# Variants of a minibinder against a universal stress protein

Our target is a nucleotide-binding universal stress protein of the UspA family, from Rhodanobacteraceae: MKILIPVDGSAQSNRAARFVIRQWLQRGDLPDLTVVHVDLPLSAHIGGYLGAESVAQFHARNSELALRPVRRLLAKAGHIHEEVMCVGDPAEEIVRVATKGRHELIAMGSHGRGAVGSMFLGSVVLKVLSRSKVPVVVVR

Our starting design is a 67-residue minibinder: MTSEEIMARLRRNHPEVAEKIKKVGVWIYPDGTIAFLLQLKGSPKLEMYEKVKEEIDQAVEEEKAAQ

Predicted starting complex, target first:
């Protein structure tokens, strides 16, 4: 089974990785895991001010920071994973990566903002659900 | 809770939504983690996701109260 795990550096995105470890890896299954981080583009004004090289370094650092916690979780579980770093609209890039990689499942956190006692879905999650051709697991 | 139990709830309360579901599932863990799987057919409206969420929330609350 091939699973895509989008992360944004929040505790909620880490819960998705913990769920995958618990549900598959701890049961002795060895899914193909891809972790994706989608960074938001800088405005044209700021990008023009900084220049292309500085913009690339900014996104690379953002992705590095966002991926670090999940890297530690998967390393502790003894599992090798692939990583993808994108810049763009999160929902579009998540669905594009899932389609291009022929992933069978997307596992993502619900929303990191102030866990109101409901299972409210974030805007990225809703967009992924509406666009995805594969099942989506949402972890709270 | 099983996907069959959730589908039974949706068929009773929101039959038009149940017809649009390819897959649904819920996991509840002792540490408070809740995960739900969802796949709908076609281009679902936001309103449909809210109805599915509503039934999942109610089923989770009923299961917690029974424990």
């Amino acid at each position: 089974m091939k699973i895509l795990i989008p992360v944004d550096g929040s505790a909620q995105s880490n819960r998705a990785a913990r769920f995958v470890i618990r549900q598959w890896l701890q049961r002795g299954d060895l899914p193909d895991l891809t972790v994706v981080h989608v960074d938001l583009p800088l405005s044209a004004h700021i990008g023009g001010y900084l220049g292309a090289e500085s913009v690339a370094q900014f996104h690379a650092r953002n992705s590095e920071l966002a991926l670090r916690p999940v890297r530690r979780l998967l390393a502790k579980a003894g599992h090798i994973h692939e990583e993808v770093m994108c810049v763009g609209d999160p929902a579009e890039e998540i669905v594009r990566v899932a389609t291009k990689g022929r992933h069978e499942l997307i596992a993502m956190g619900s929303h990191g903002r102030g866990a109101v006692g409901s299972m409210f879905l974030g805007s990225v999650v809703l967009k992924v659900l509406s666009r995805s051709k594969v099942p989506v697991v949402v972890v709270r | 809770m099983t996907s069959e139990e959730i589908m039974a709830r949706l068929r009773r309360n929101h039959p038009e939504v149940a017809e649009k579901i390819k897959k649904v599932g819920v996991w509840i863990y002792p540490d408070g983690t809740i995960a739900f799987l969802l796949q709908l057919k076609g281009s679902p409206k936001l309103e449909m996701y809210e109805k599915v969420k509503e039934e999942i929330d109610q089923a989770v609350e009923e299961e917690k109260a029974a424990q």

At the site, the binder's second strand pairs with a target strand through backbone hydrogen bonds to Val136, Val138 and Arg140. Its first strand meets the target helix bearing Phe19, Arg22 and Gln23, while its third helix faces the target from Phe120 to Ser130.

Every structure and binding effect here is computed, not measured. We compare each mutant with the template, meaning the best design so far.

## The third helix and the paired strand

We begin in the third helix with Y49Q. The tyrosine rests on the target's Leu126, Leu129 and Ser130, hydrogen-bonding to the backbone of the latter two. Predicted affinity is about the same, so we keep tyrosine. Glutamine touches only Leu126, suggesting that the other contacts bring little net benefit.

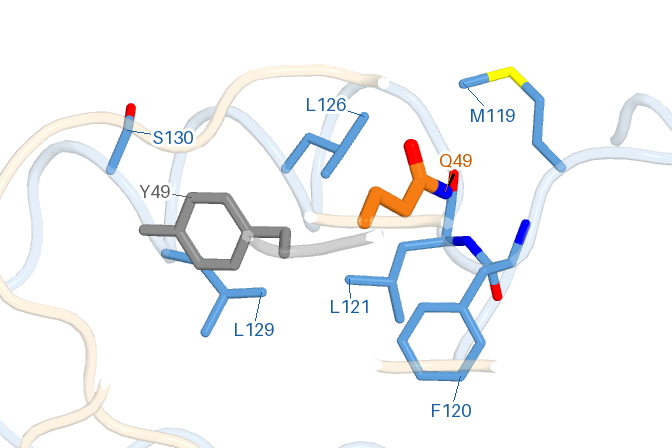
Y49Q near target Leu126, Leu129 and Ser130, with the old side chain gray, the new one orange and target residues blue. These views use one predicted model apiece and draw its polar contacts as dashes; the description keeps to bonds found in a majority of the models.

On the paired strand, L37Q replaces a leucine lying against target Pro135 and Val137. Predicted affinity falls. The mutant has no reliable pose, but a polar amide is probably a poor cover for those nonpolar side chains.

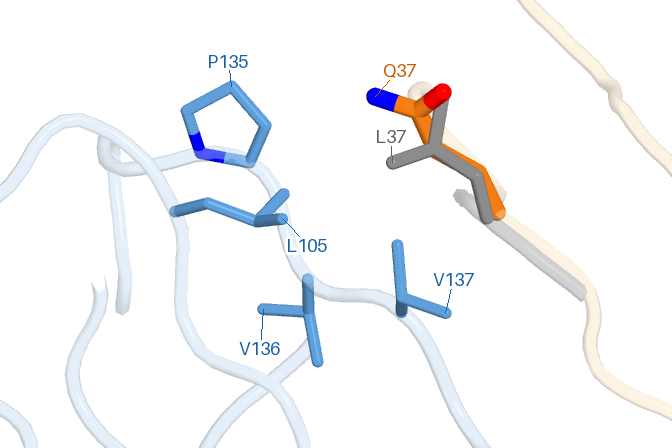
L37Q beside target Leu105, Pro135 and Val137.

Along the same face of that strand, A35W changes an alanine that touches target Phe19 and Val139. The modelled interaction gets much weaker, and the binder cannot be placed with confidence. Likely, an indole ring does not fit where a methyl group sat.

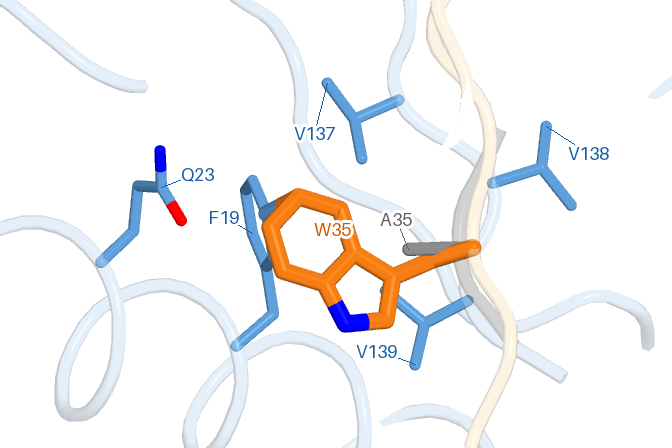
A35W with target Phe19, Gln23 and Val139.

Back in the third helix, I56P replaces an isoleucine with no consistent target contact. This is predicted to impair binding severely, and no dependable pose emerges. Proline lacks a backbone amide hydrogen, so it may break the helix and disturb the binder's fold.

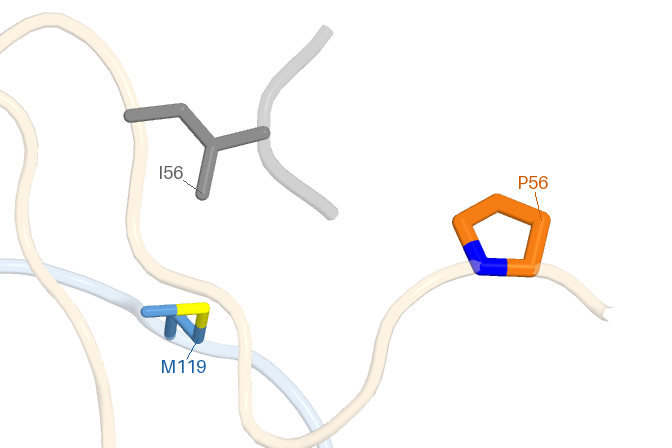
I56P laid onto the earlier design's pose, near target Met119.

Now take F36V, in the paired strand. The phenylalanine contacts target Leu121 and Val138, and its backbone bonds to that of Val138. Predicted affinity rises, and this mutant becomes the template. Valine keeps only the backbone bond; elsewhere, binder Tyr49 gains target Leu121 and binder Ala35 loses target Val139. Valine favors strands, and its smaller size may let the surfaces settle together more easily.

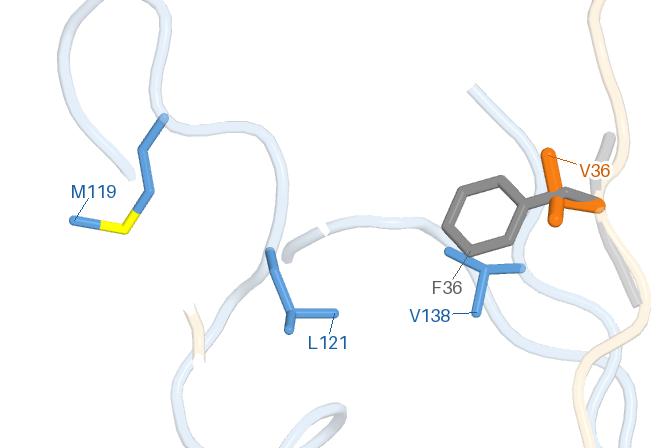
F36V beside target Met119, Leu121 and Val138.

At the same position, V36K exchanges that valine, with its backbone bond to target Val138, for lysine. Predicted affinity falls sharply, so valine stays. We have no trustworthy pose, though burying a charge where the strands meet would probably be costly.

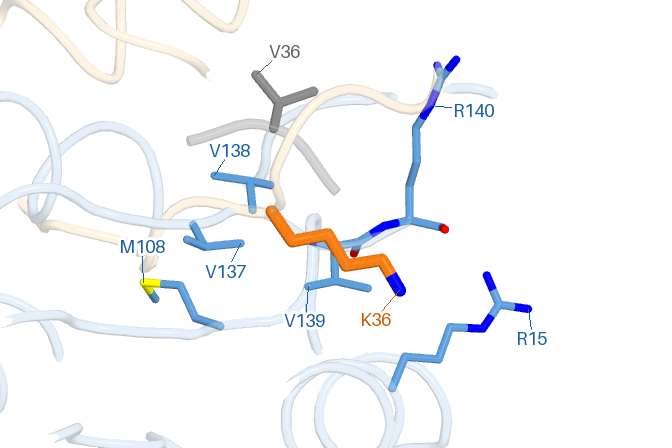
V36K laid onto the earlier design's pose, near target Met108, Val138 and Arg140.

## In and around the third helix

S43R alters a binder loop serine that only grazes target Ser130. The modelled interaction is essentially unchanged, and the template stands. Arginine also just brushes Ser130, so its charge presumably finds no partner.

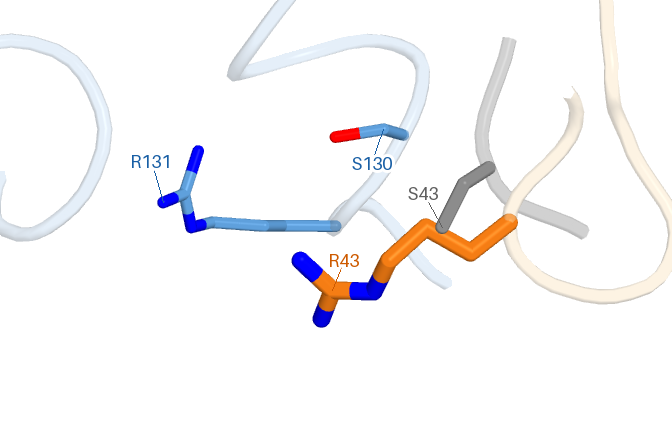
S43R near target Ser130 and Arg131.

We return to Y49Q, now on the template carrying Val36, where the tyrosine lies against target Phe120, Leu121 and Leu129. Predicted affinity rises greatly, and we carry the mutation forward. Glutamine sits against target Ser130, and binder Ile34 and Val36 both gain target Phe120. On the first strand, Trp27 loses target Phe19 and Gln23, while Tyr29 now leans on Gln23.

Removing the ring may permit a better seating of the whole binder. Notice that the same mutation made little difference alongside binder Phe36: its value depends on the rest of the interface.

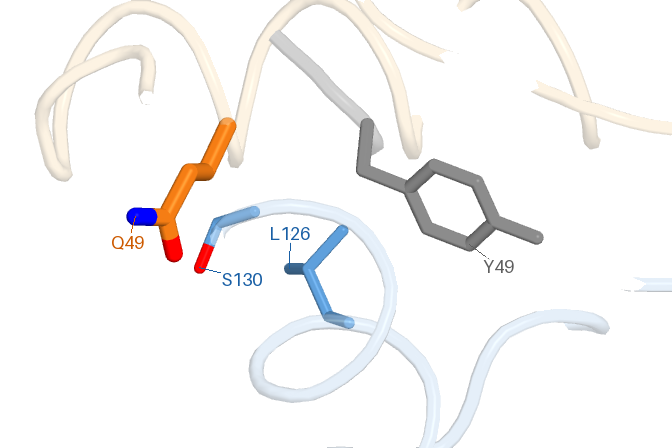
Y49Q near target Leu126 and Ser130, with the old binder laid onto the new pose.

Further along the helix, E55A removes a glutamate that makes no lasting contact with the target. This is predicted to improve binding, and the mutant becomes our template. Alanine makes no lasting contact either, but binder Gln49 gains a hydrogen bond to target Ser130. The effect is probably indirect, perhaps through alanine's preference for helices.

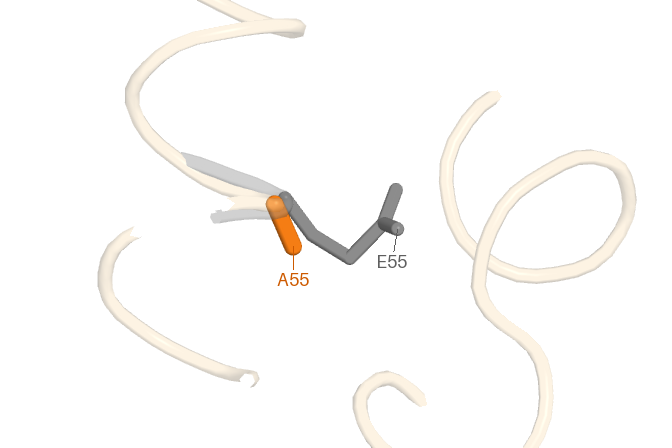
E55A, with no target residue close enough to be drawn.

Q49W puts tryptophan in place of the glutamine that touches and hydrogen-bonds to target Ser130. The modelled interaction gets weaker. Tryptophan contacts target Lys127 and Ser130 without that bond, and binder Tyr29 gains target Arg22. A bulky ring may suit this partly polar spot less well than a flexible amide.

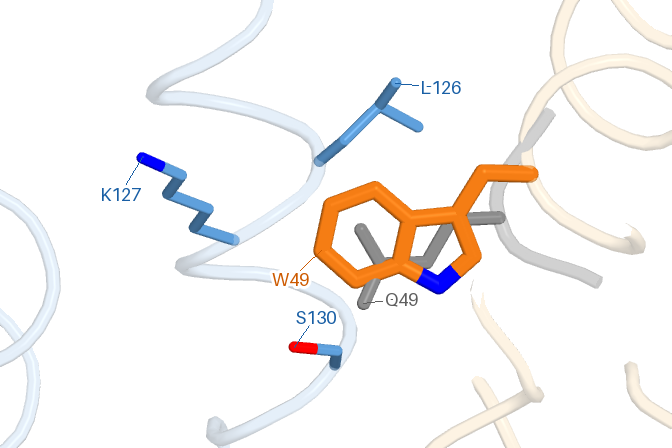
Q49W beside target Leu126, Lys127 and Ser130.

At the end of the paired strand, L40I changes a leucine resting on target Leu129. Predicted affinity holds steady, and we keep leucine. Isoleucine makes the same contact, so either nonpolar shape seems to serve.

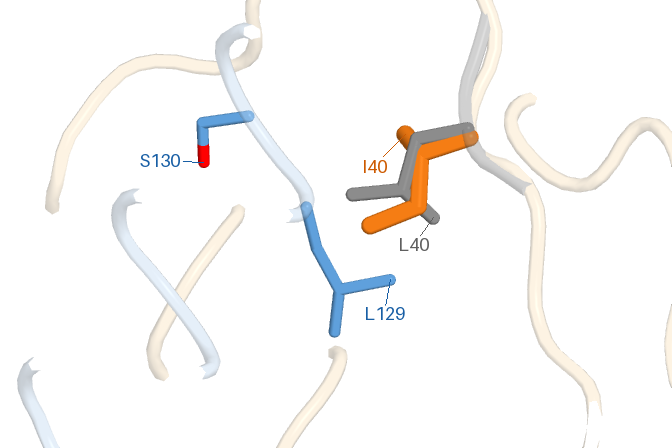
L40I with target Leu129 and Ser130.

With Q49V, the glutamine bonded to target Ser130 gives way to a short, nonpolar side chain. Predicted affinity falls. Valine touches target Leu126, Leu129 and Ser130, but its side chain cannot hydrogen-bond. Contacts come and go elsewhere too: binder Pro44 gains a backbone bond to Ser130 as Ser43 loses its bond, and binder Ile34 and Leu40 lose target Phe120 and Leu129, respectively. Valine's poor fit to helices may contribute to a less favorable seating.

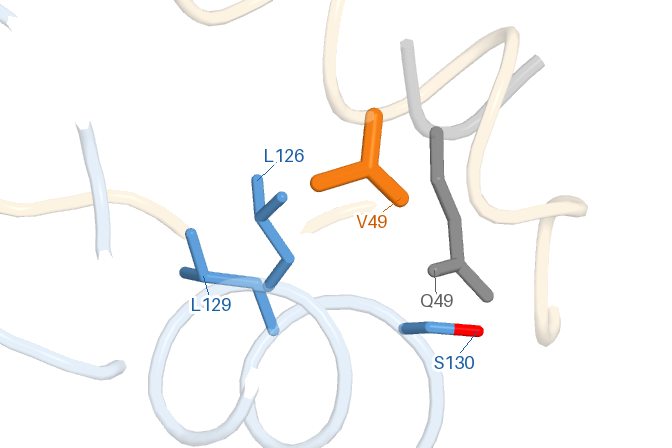
Q49V beside target Leu126, Leu129 and Ser130.

## The strand ends and the helix face

Q39N shortens a strand glutamine that hydrogen-bonds to the backbone of target Lys133 and lies against Val134 and Pro135. There is little change in predicted binding, so the template stays. Asparagine retains only Pro135, suggesting that the lost contacts are worth little.

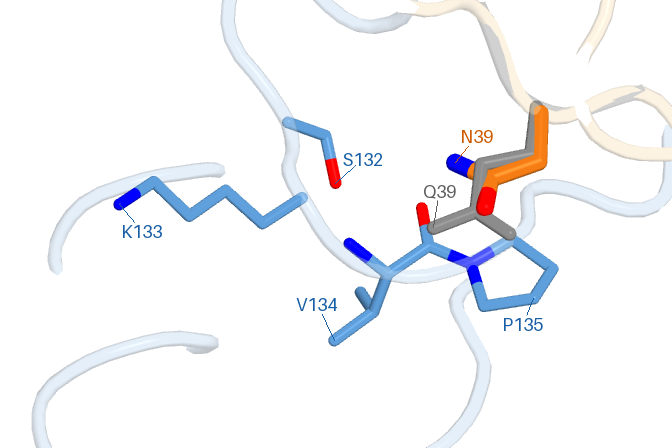
Q39N near target Lys133, Val134 and Pro135.

At the strand's other end, T33V replaces a threonine that skims target Phe19, Arg22, Val139 and Arg140. The modelled interaction is about as strong as before, and threonine remains. Valine, similar in shape, skims the same residues, so the hydroxyl appears unimportant.

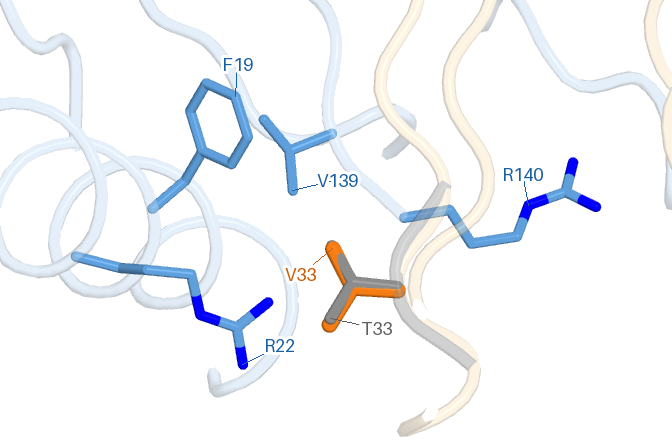
T33V among target Phe19, Arg22, Val139 and Arg140.

In the third helix, D57F changes an aspartate that touches target Met119 and hydrogen-bonds to the backbone of Phe120. Predicted affinity hardly moves, and we keep aspartate. Phenylalanine lies against target Ser118 and Met119, perhaps trading the bond for packing of similar value.

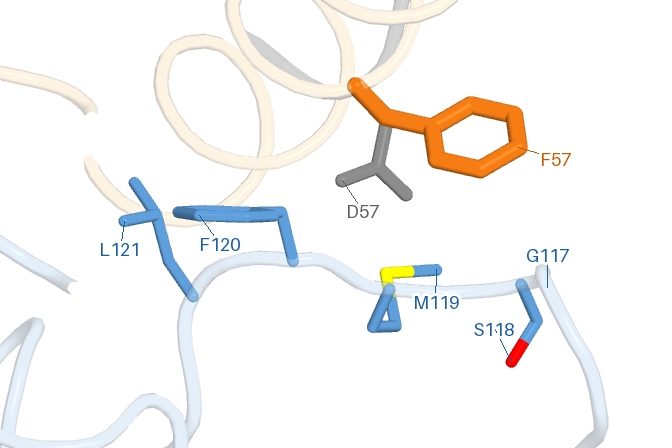
D57F beside target Ser118, Met119 and Phe120.

Q49Y restores tyrosine where glutamine touches and bonds to target Ser130. The mutation is predicted to impair binding. Tyrosine makes both of those contacts too, so they cannot explain the difference. However, binder Pro44 loses target Ser130 and binder Val60 loses target Phe120, hinting that the ring displaces other parts of the interface.

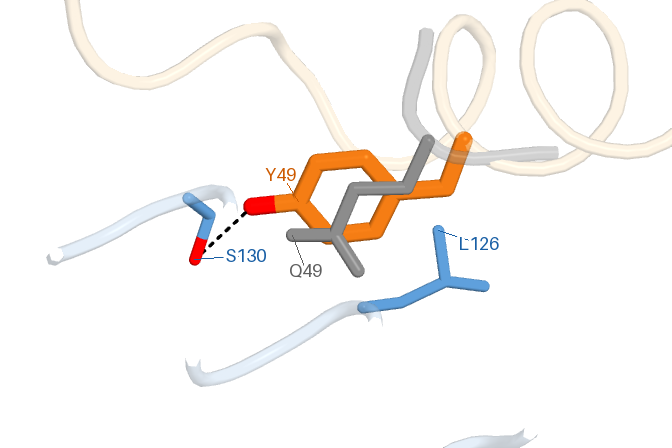
Q49Y with target Leu126 and Ser130.

## The body of the paired strand

I34V trims an isoleucine that contacts target Phe120 and pairs its backbone with that of Arg140. Predicted affinity stays level, and the template is unchanged. Valine preserves both interactions, so the extra carbon seems dispensable.

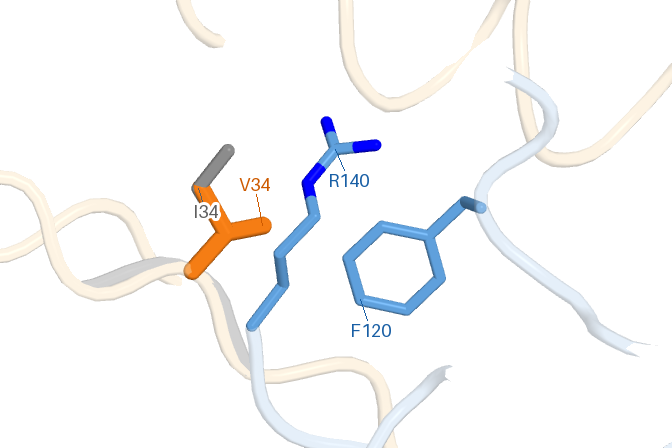
I34V beside target Phe120 and Arg140.

Next door, A35K replaces the alanine sitting against target Phe19. Predicted affinity falls steeply, and no pose is reliable. As with tryptophan here, crowding is the likely cause, possibly compounded by a buried charge.

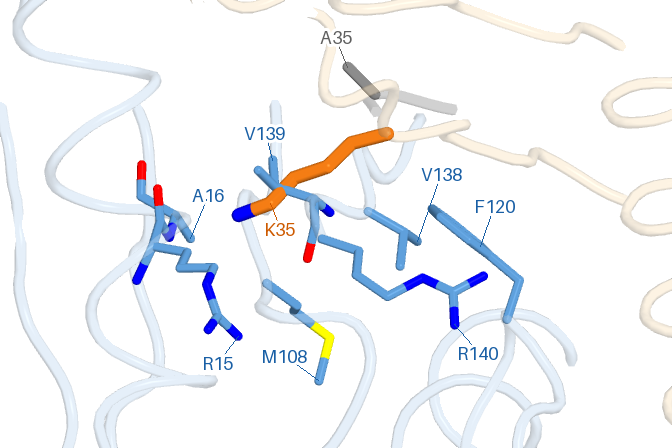
A35K laid onto the earlier design's pose, near target Val138, Val139 and Arg140.

V36Y puts tyrosine where valine touches target Phe120 and shares a backbone bond with Val138. The modelled interaction gets far weaker. Tyrosine keeps those contacts and adds target Arg140, while binder Trp27 regains target Phe19 and Gln23. But binder Ile34 loses target Phe120, binder Gln49 loses its bond to Ser130, and binder Lys53 loses target Leu126. The ring probably pushes the binder out of the seating that valine allows.

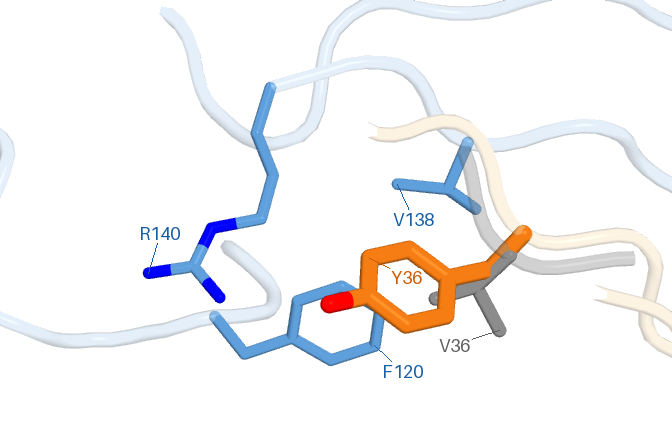
V36Y with target Phe120, Val138 and Arg140.

## The whole interface

The best design overall carries F36V+Y49Q+E55A: MTSEEIMARLRRNHPEVAEKIKKVGVWIYPDGTIAVLLQLKGSPKLEMQEKVKEAIDQAVEEEKAAQ

Its predicted affinity is far above that of the starting design, and its interface is modelled with confidence.

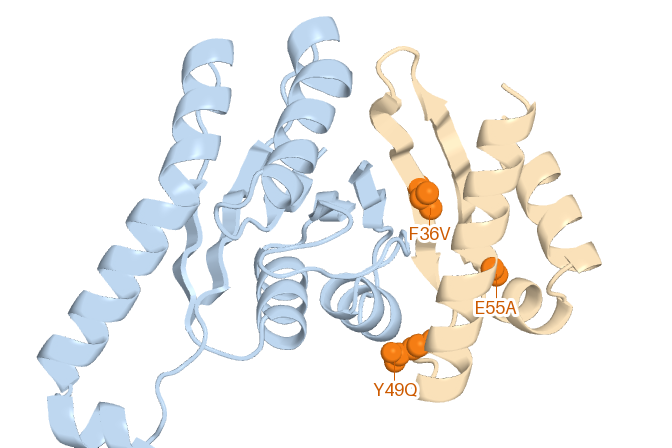
The final complex, with the target pale blue, the binder pale orange and the side chains of F36V+Y49Q+E55A as orange spheres.

So what does this target want? The predictions favor a binder strand whose positions 34, 36 and 38 pair with the backbone of target Arg140, Val138 and Val136. Along it, they favor compact, nonpolar side chains: isoleucine or valine at 34 and valine at 36 against target Phe120, alanine at 35 against target Phe19, and leucine at 37 over target Pro135 and Val137.

In the third helix, they favor glutamine at 49 against target Ser130, once valine occupies 36, and alanine over glutamate at 55. Binder Lys53, Ile56, Asp57 and Val60 cover the target loop from Met119 to Leu121. On the other flank, binder Tyr29 meets target Phe19 and Gln23, and binder Asp31 forms a salt bridge with target Arg22, though neither is varied here. Binder positions 33, 39, 40, 43 and 57 each tolerate the one alternative tried.

The predictions argue against large side chains at binder position 35, aromatic rings or lysine at 36, a polar amide at 37, and proline at 56. With Val36 in place, they also disfavor rings or valine at 49, even when these touch more of the target.